# Nanobody mutations against a RelE/ParE family toxin

The target is a bacterial type II toxin-antitoxin system toxin of the RelE/ParE family.

Target sequence: MTLQVFQSPLFERQKKHLHPKEIGILDDVIRRLSDDPQIGQEKKGDLASVCVYKFKVKTRLLLLAYEFNESELLLISIESHQHFYRDLKRYIKA

Starting nanobody (VHH) sequence: QVQLVESGGGLVQVGGSLRLSCVVSGSISSIYRMGWYRQAPGKRREMVADIKSDGSTIYAGSVKGRFTISRDNAKKTSYLQMNNVKPEDTGVYYCRLLNDGYYWGQGTQVTVSS

Predicted structure:
Amino acid sequence: MTLQVFQSPLFERQKKHLHPKEIGILDDVIRRLSDDPQIGQEKKGDLASVCVYKFKVKTRLLLLAYEFNESELLLISIESHQHFYRDLKRYIKA
Amino acid sequence: QVQLVESGGGLVQVGGSLRLSCVVSGSISSIYRMGWYRQAPGKRREMVADIKSDGSTIYAGSVKGRFTISRDNAKKTSYLQMNNVKPEDTGVYYCRLLNDGYYWGQGTQVTVSS
Repeated sequence: MTLQVFQSPLFERQKKHLHPKEIGILDDVIRRLSDDPQIGQEKKGDLASVCVYKFKVKTRLLLLAYEFNESELLLISIESHQHFYRDLKRYIKA
Repeated sequence: QVQLVESGGGLVQVGGSLRLSCVVSGSISSIYRMGWYRQAPGKRREMVADIKSDGSTIYAGSVKGRFTISRDNAKKTSYLQMNNVKPEDTGVYYCRLLNDGYYWGQGTQVTVSS
């Protein structure tokens, strides 16, 4: 069963700053997640509702944060590994 | 400096009712989604209810028919009406705001006693 994909405004803004090759690979990742959202890593603690899928484009490691339920795949954010955990922790503990 | 402040948690008897409130303070843009999540000890934080910008709602199957989410845009407040509560509803309830940022409150404890 393919989940319906929703993009948060945060995700949409971050996606616009990606290179075209990164966007192409990200779109493939999103298609895979819509069919099987359990392939990402479930986070614990303060991020316990969030799943993260890591993927590499050339030398750059990107992390996609998402949530899902029985019908929806909700894309939360997309950014580099070194920035991701710092930024997400700020939002959660603001 | 967006802050989310939950209130209304506490002790409630099985079959009883409780209303949670979440007030957003600070400068925010439009609200894309605003919702309630809960976490019991040793379990993942799970979605309970979410309300979208167009007013449509989503509920976890375990609370559908018993809980109602609503919001008051003028007061920047979300409400979770919890009816016919069960022991499995016990946990910390967190408010979540999603817009061009991703924000959580610090949580409010709900304990359902038999």

The site spans target strand residues F6, E67, E72, L74 and I76, the loop around S49, and the C-terminal stretch around Y91. Initially, binder R33 and K52 form salt bridges with target E72, binder R96 pairs with E67, and CDR3 covers the hydrophobic surface.

All structures and binding effects come from a prediction model rather than from measurement. Numbering is sequential along each chain, not by an antibody scheme. Mutations are in the binder, and each variant is compared with the template, the best design up to that point.

## 1. G101Y and Y102I

In a word, the predicted effect of these CDR3 mutations is neutral. Y102 hydrogen-bonds to target E67 and touches V50, I76, L88, Y91 and I92. The smaller I102 keeps I76 and I92 and adds backbone hydrogen bonds with Y91 and K93, while binder Y101 rests against those same two residues. Gains and losses seem to cancel, and the template is unchanged.

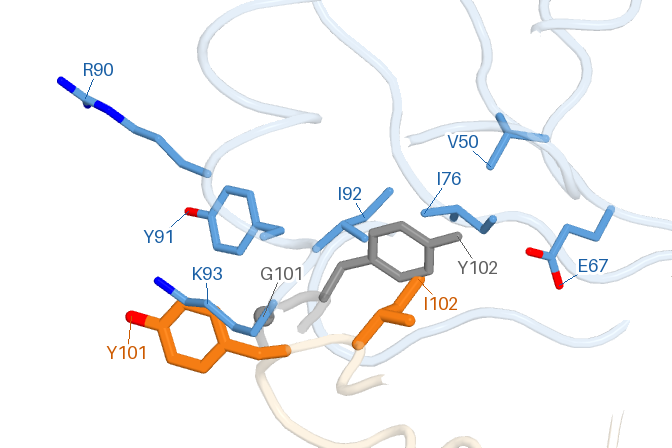
G101Y and Y102I near target E67, I76, Y91 and K93, with old side chains gray, new ones orange and target residues blue. Here and below, any dashes link polar atoms that lie close in one sampled model; the text follows the consensus of the predictions, so the two can differ.

## 2. D100E and Y102G

All told, this variant is predicted to bind far more weakly, and the model cannot place it reliably. In the template's CDR3, D100 bonds to target R13 through its backbone. Glutamate keeps the charge, whereas glycine removes the ring covering target I76 and I92, plausibly the greater loss.

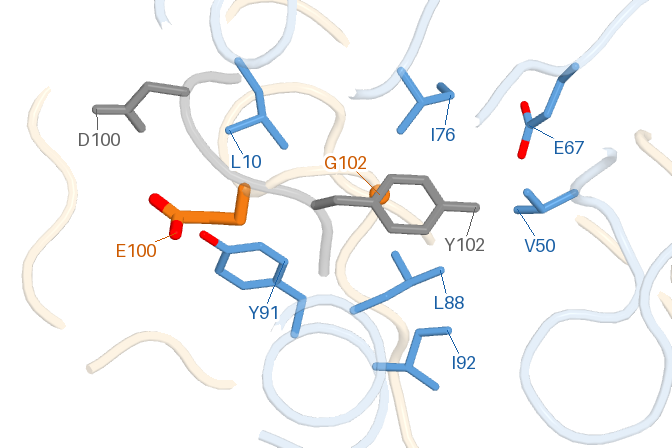
D100E and Y102G overlaid on the template pose, near target L10, E67, I76 and I92.

## 3. R33Y and Y102R

With R33Y and Y102R, predicted binding is greatly diminished and the pose is uncertain. Tyrosine in CDR1 cannot reproduce the salt bridge to target E72, and arginine in CDR3 brings charge to a largely hydrophobic patch. Either could be responsible.

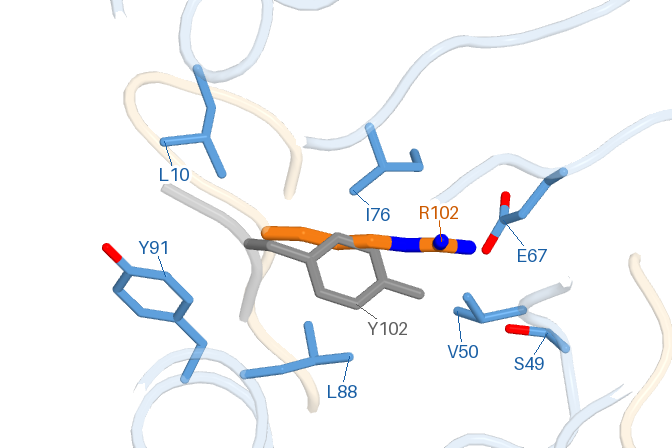
Y102R overlaid on the template pose, near target V50, E67, I76 and Y91.

## 4. I58Q and Y103V

Swapping in I58Q and Y103V is expected to leave a much weaker binder, with no dependable pose. CDR2 residue I58 lies against target E72, while CDR3 residue Y103 only grazes Y91. Such modest contacts do not explain so large a drop.

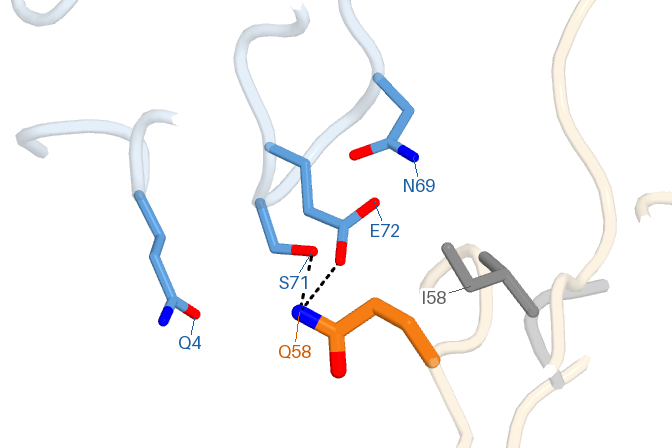
I58Q near target N69, S71 and E72.

## 5. N99G and Y102I

The binder with N99G and Y102I is a stronger predicted hit than the template. The pose shifts: position 99 trades its backbone hydrogen bond with target L10 for one with Y91. I102 touches target I76 and I92 and pairs its backbone with Y91 and K93, while binder Y32 releases Q7 and S8.

Glycine's flexibility may help CDR3 settle along the target's C-terminus, although neither mutation is tested alone. Both are carried forward.

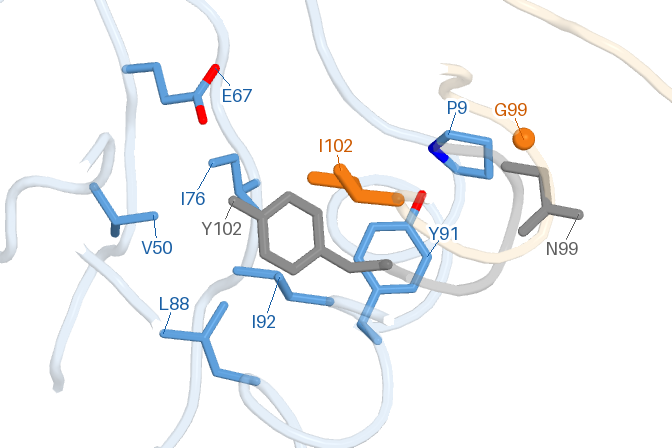
N99G and Y102I near target P9, I76, Y91 and I92.

## 6. I58V and G101Y

The predicted verdict on this pair is favorable. The shorter V58 still touches target E72. Y101 lies against target Y91 and K93, where glycine offered almost nothing, and binder W104 gains a backbone hydrogen bond with K93, though I102 loses I76.

The added ring is a plausible contributor, but G101Y brings no net gain in variant 1, so context may matter. Both mutations join the template.

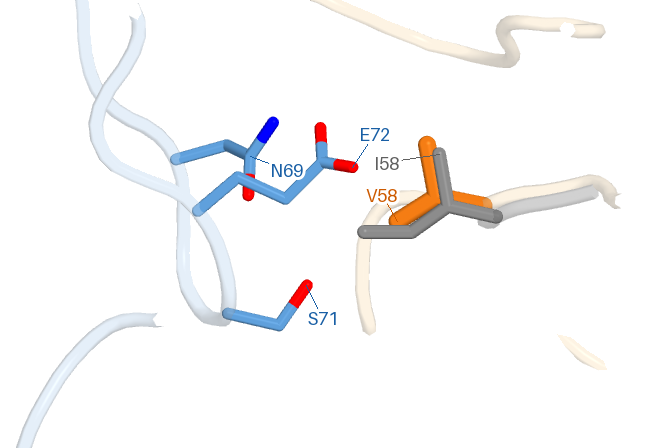
I58V near target N69, S71 and E72.

## 7. R96S and G99W

Overall, this CDR3 variant is predicted to bind far more weakly and has no trustworthy pose. Serine cannot replace the salt bridge from R96 to target E67. Tryptophan may also crowd the place where the G99 backbone meets target Y91.

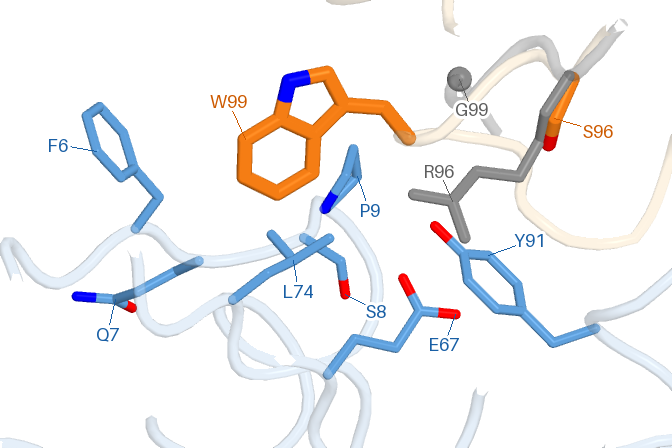
R96S and G99W overlaid on the template pose, near target P9, E67, L74 and Y91.

## 8. Y32W and I102V

For Y32W with I102V, modelled binding is sharply reduced. W32 extends the CDR1 contact from target P9 to F6, Q7 and S8, and V102 keeps the contacts of isoleucine. However, binder L98 loses target L74 and Y91, and binder D50 approaches the like-charged E72. The larger ring may gain surface at the expense of fit elsewhere.

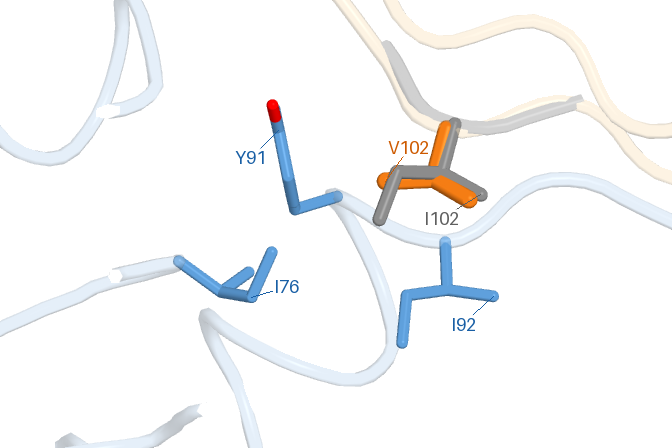
I102V near target I76, Y91 and I92.

## 9. Y101P and I102V

Introducing Y101P and I102V should, by prediction, give a weaker binder. Both residues keep their target partners among Y91, I92 and K93, and binder D100 gains a salt bridge with R13. Binder D50 again nears target E72. Smaller side chains may cover the C-terminal stretch less fully, but the contacts do not settle the cause.

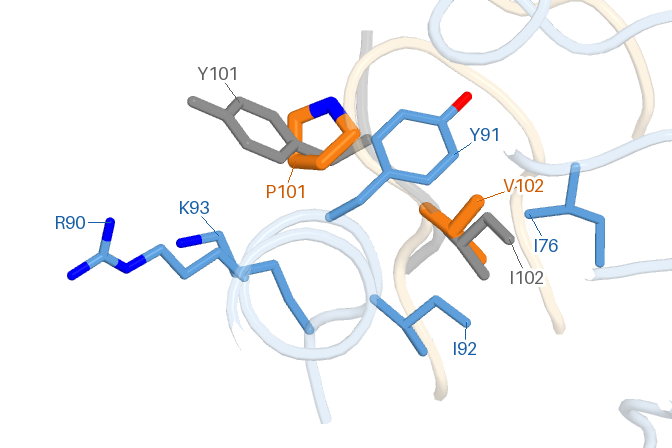
Y101P and I102V near target I76, Y91, I92 and K93.

## 10. D100L and I102D

The binder with D100L and I102D is a far weaker predicted hit, and its placement is unresolved. D100 makes only glancing contact in the template, whereas I102 sits against target Y91 and I92. Burying a carboxylate on that nonpolar surface is the likelier penalty.

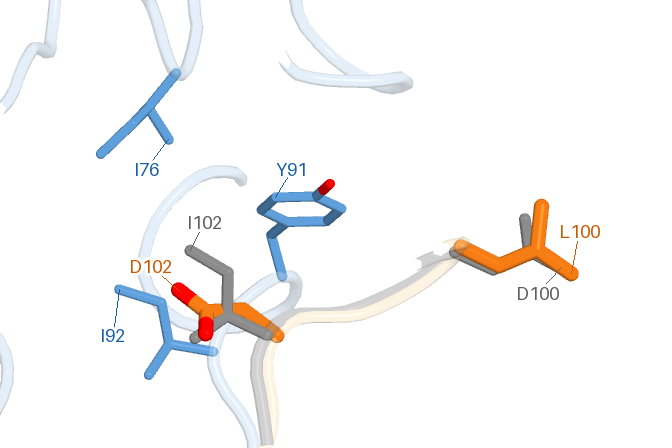
D100L and I102D overlaid on the template pose, near target I76, Y91 and I92.

## 11. V58K and R96M

In short, the predicted result is much worse, with no reliable pose. Lysine at 58 might in principle pair with target E72, but methionine at 96 removes the charge that complements E67. This echoes variant 7, although the lysine could also be at fault.

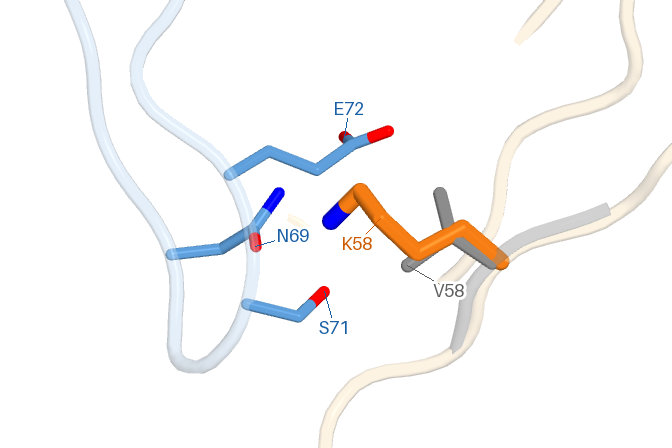
V58K overlaid on the template pose, near target N69, S71 and E72.

## 12. Y101W and Y103R

Taken together, these mutations greatly weaken predicted binding. W101 keeps target Y91 but exchanges K93 for R90. R103 hydrogen-bonds to the target Y91 backbone and still touches K93, which puts positive charge beside a lysine. That repulsion, and binder D50 nearing target E72, may outweigh the new bond.

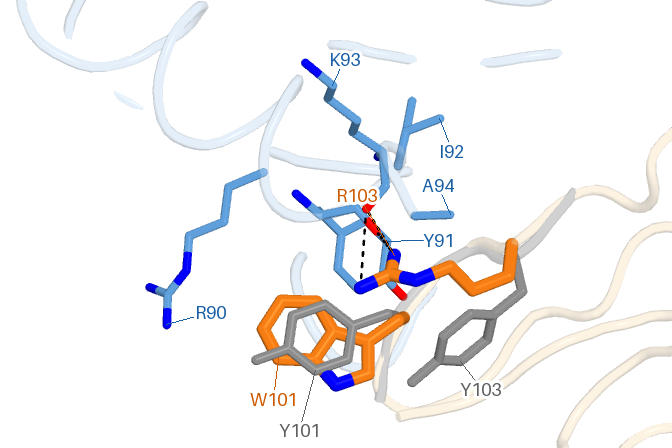
Y101W and Y103R near target R90, Y91 and K93.

## 13. Y32L and R96V

With Y32L and R96V, computed binding falls steeply and no pose is well supported. Leucine replaces the ring that touches target P9, and valine cannot form a salt bridge with E67. Every replacement of R96 accompanies a large drop, pointing to the arginine, though each comes with a second mutation.

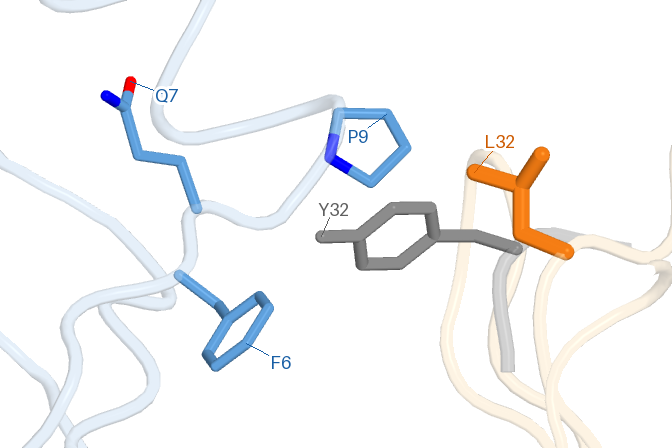
Y32L overlaid on the template pose, near target F6, Q7 and P9.

## 14. R33K and Y59F

Substituting R33K and Y59F is expected to produce a much weaker binder. K33 retains the salt bridge to target E72, and CDR2 position 59 only brushes E70 with either ring. Binder D50 again comes close to E72. Lysine may bridge the neighboring acids less well than arginine's broad guanidinium group, but the contacts explain little.

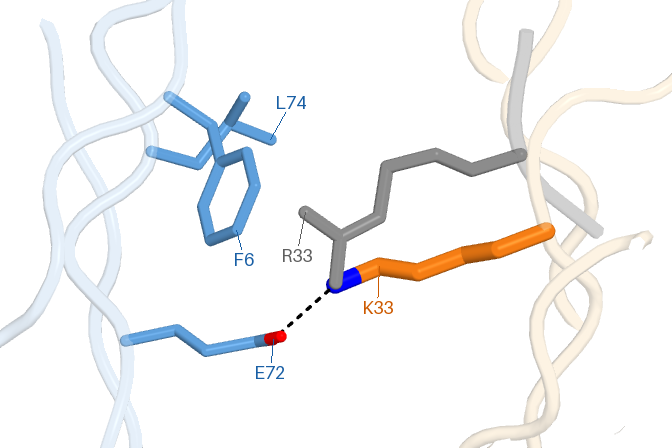
R33K near target F6, E72 and L74.

## 15. K52R and Y59D

The binder with these CDR2 mutations is a comparable predicted hit to the template. R52 reproduces both the contact with target F6 and the salt bridge to E72, while D59 loses only a marginal touch on E70. Position 52 appears to accept either basic residue. The template stays as it is.

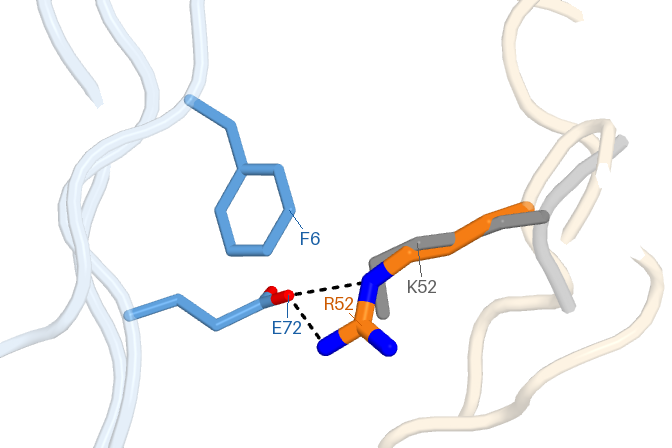
K52R near target F6 and E72.

## 16. Y32L and M34L

The prediction for this CDR1 pair comes out better. L32 keeps the contact with target P9, a nonpolar ring suited to leucine, and position 34 has no persistent target contact before or after. Binder Y37 regains target S49 and I102 regains I76, while L98 loses Y91.

The benefit may be an indirect adjustment of fit, and cannot be assigned to one mutation. The result also casts further suspicion on R96V in variant 13. Both leucines enter the template.

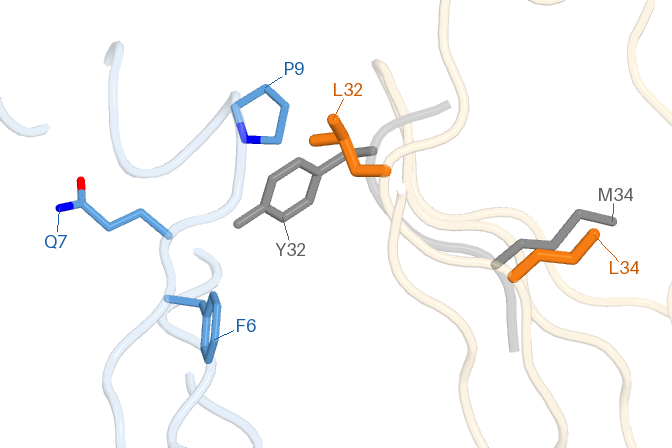
Y32L and M34L, shown with target F6, Q7 and P9.

## 17. L98V and Y103F

On balance, this CDR3 variant is predicted to bind more weakly. F103 keeps the contact with target K93, but the shorter V98 no longer reaches L74. Binder framework residues Y37 and R45 also lose contact with target S49. Leucine's extra reach probably helps seat the binder.

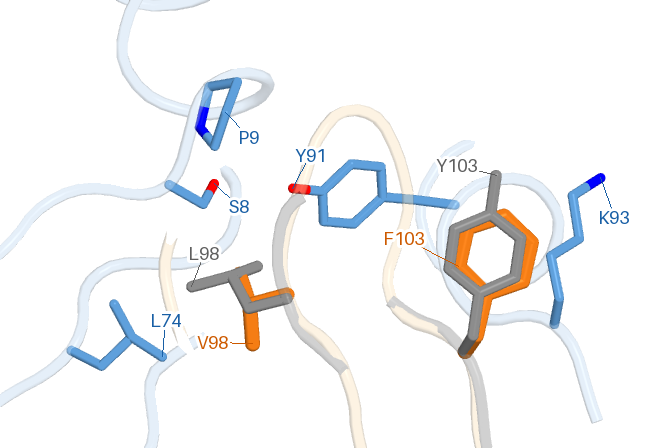
L98V and Y103F near target L74, Y91 and K93.

## 18. G99P and Y101E

For G99P with Y101E, predicted binding is heavily diminished and the pose is undetermined. Proline restricts the backbone where G99 bonds to target Y91, and glutamate removes the ring lying against Y91 and K93. Either may unsettle CDR3, and the template is retained.

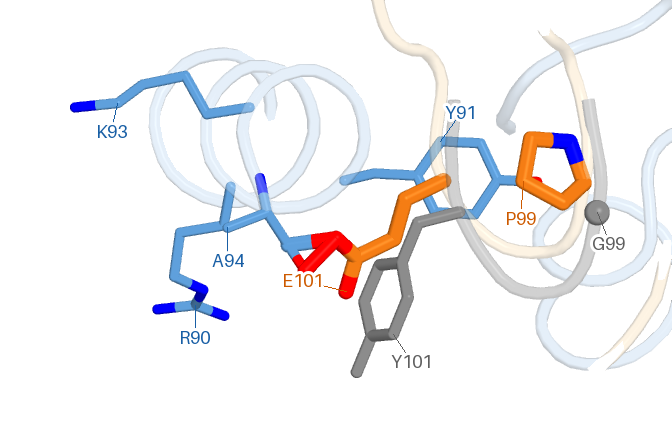
G99P and Y101E near target R90, Y91 and K93.

## Resulting design

Variant 16 is the best overall, with a confidently modelled interface and far better predicted binding than the start. It carries Y32L, M34L, I58V, N99G, G101Y and Y102I.

Final sequence: QVQLVESGGGLVQVGGSLRLSCVVSGSISSILRLGWYRQAPGKRREMVADIKSDGSTVYAGSVKGRFTISRDNAKKTSYLQMNNVKPEDTGVYYCRLLGDYIYWGQGTQVTVSS

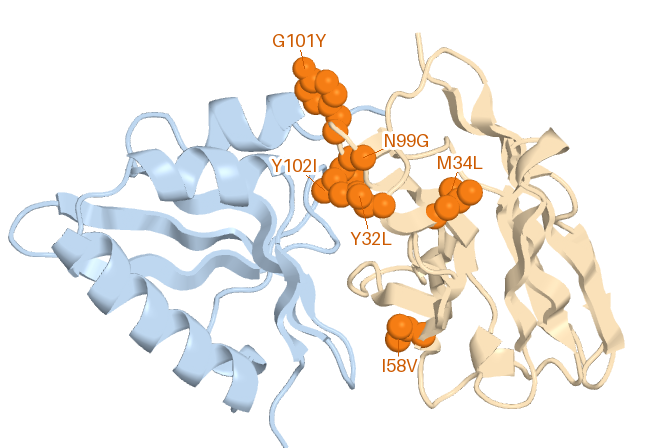
The final complex, with the target pale blue, the binder pale orange and side chains that differ from the start as orange spheres.

## What the target asks of a binder

The predictions favor a CDR3 whose backbone bonds to target Y91 and K93 through binder G99, I102 and W104. The preferred arrangement has glycine at 99, tyrosine at 101 and an aromatic at 103, with isoleucine at 102 against target I76, Y91 and I92. Leucines at binder 98 and 32 cover target L74 and P9, and a small hydrophobic residue suits 58.

They also favor positive charge facing the target's glutamates: arginine at 96 for E67, and arginine at 33 plus lysine or arginine at 52 for E72. Framework residues Y37, R44 and R45, never mutated here, meet the target around S49.

Because mutations come in pairs, individual preferences remain inferences. The predictions argue against removing R96, placing glycine, valine or a charge at 102, putting tryptophan or proline at 99, enlarging 32, shortening 98, or letting binder D50 approach target E72.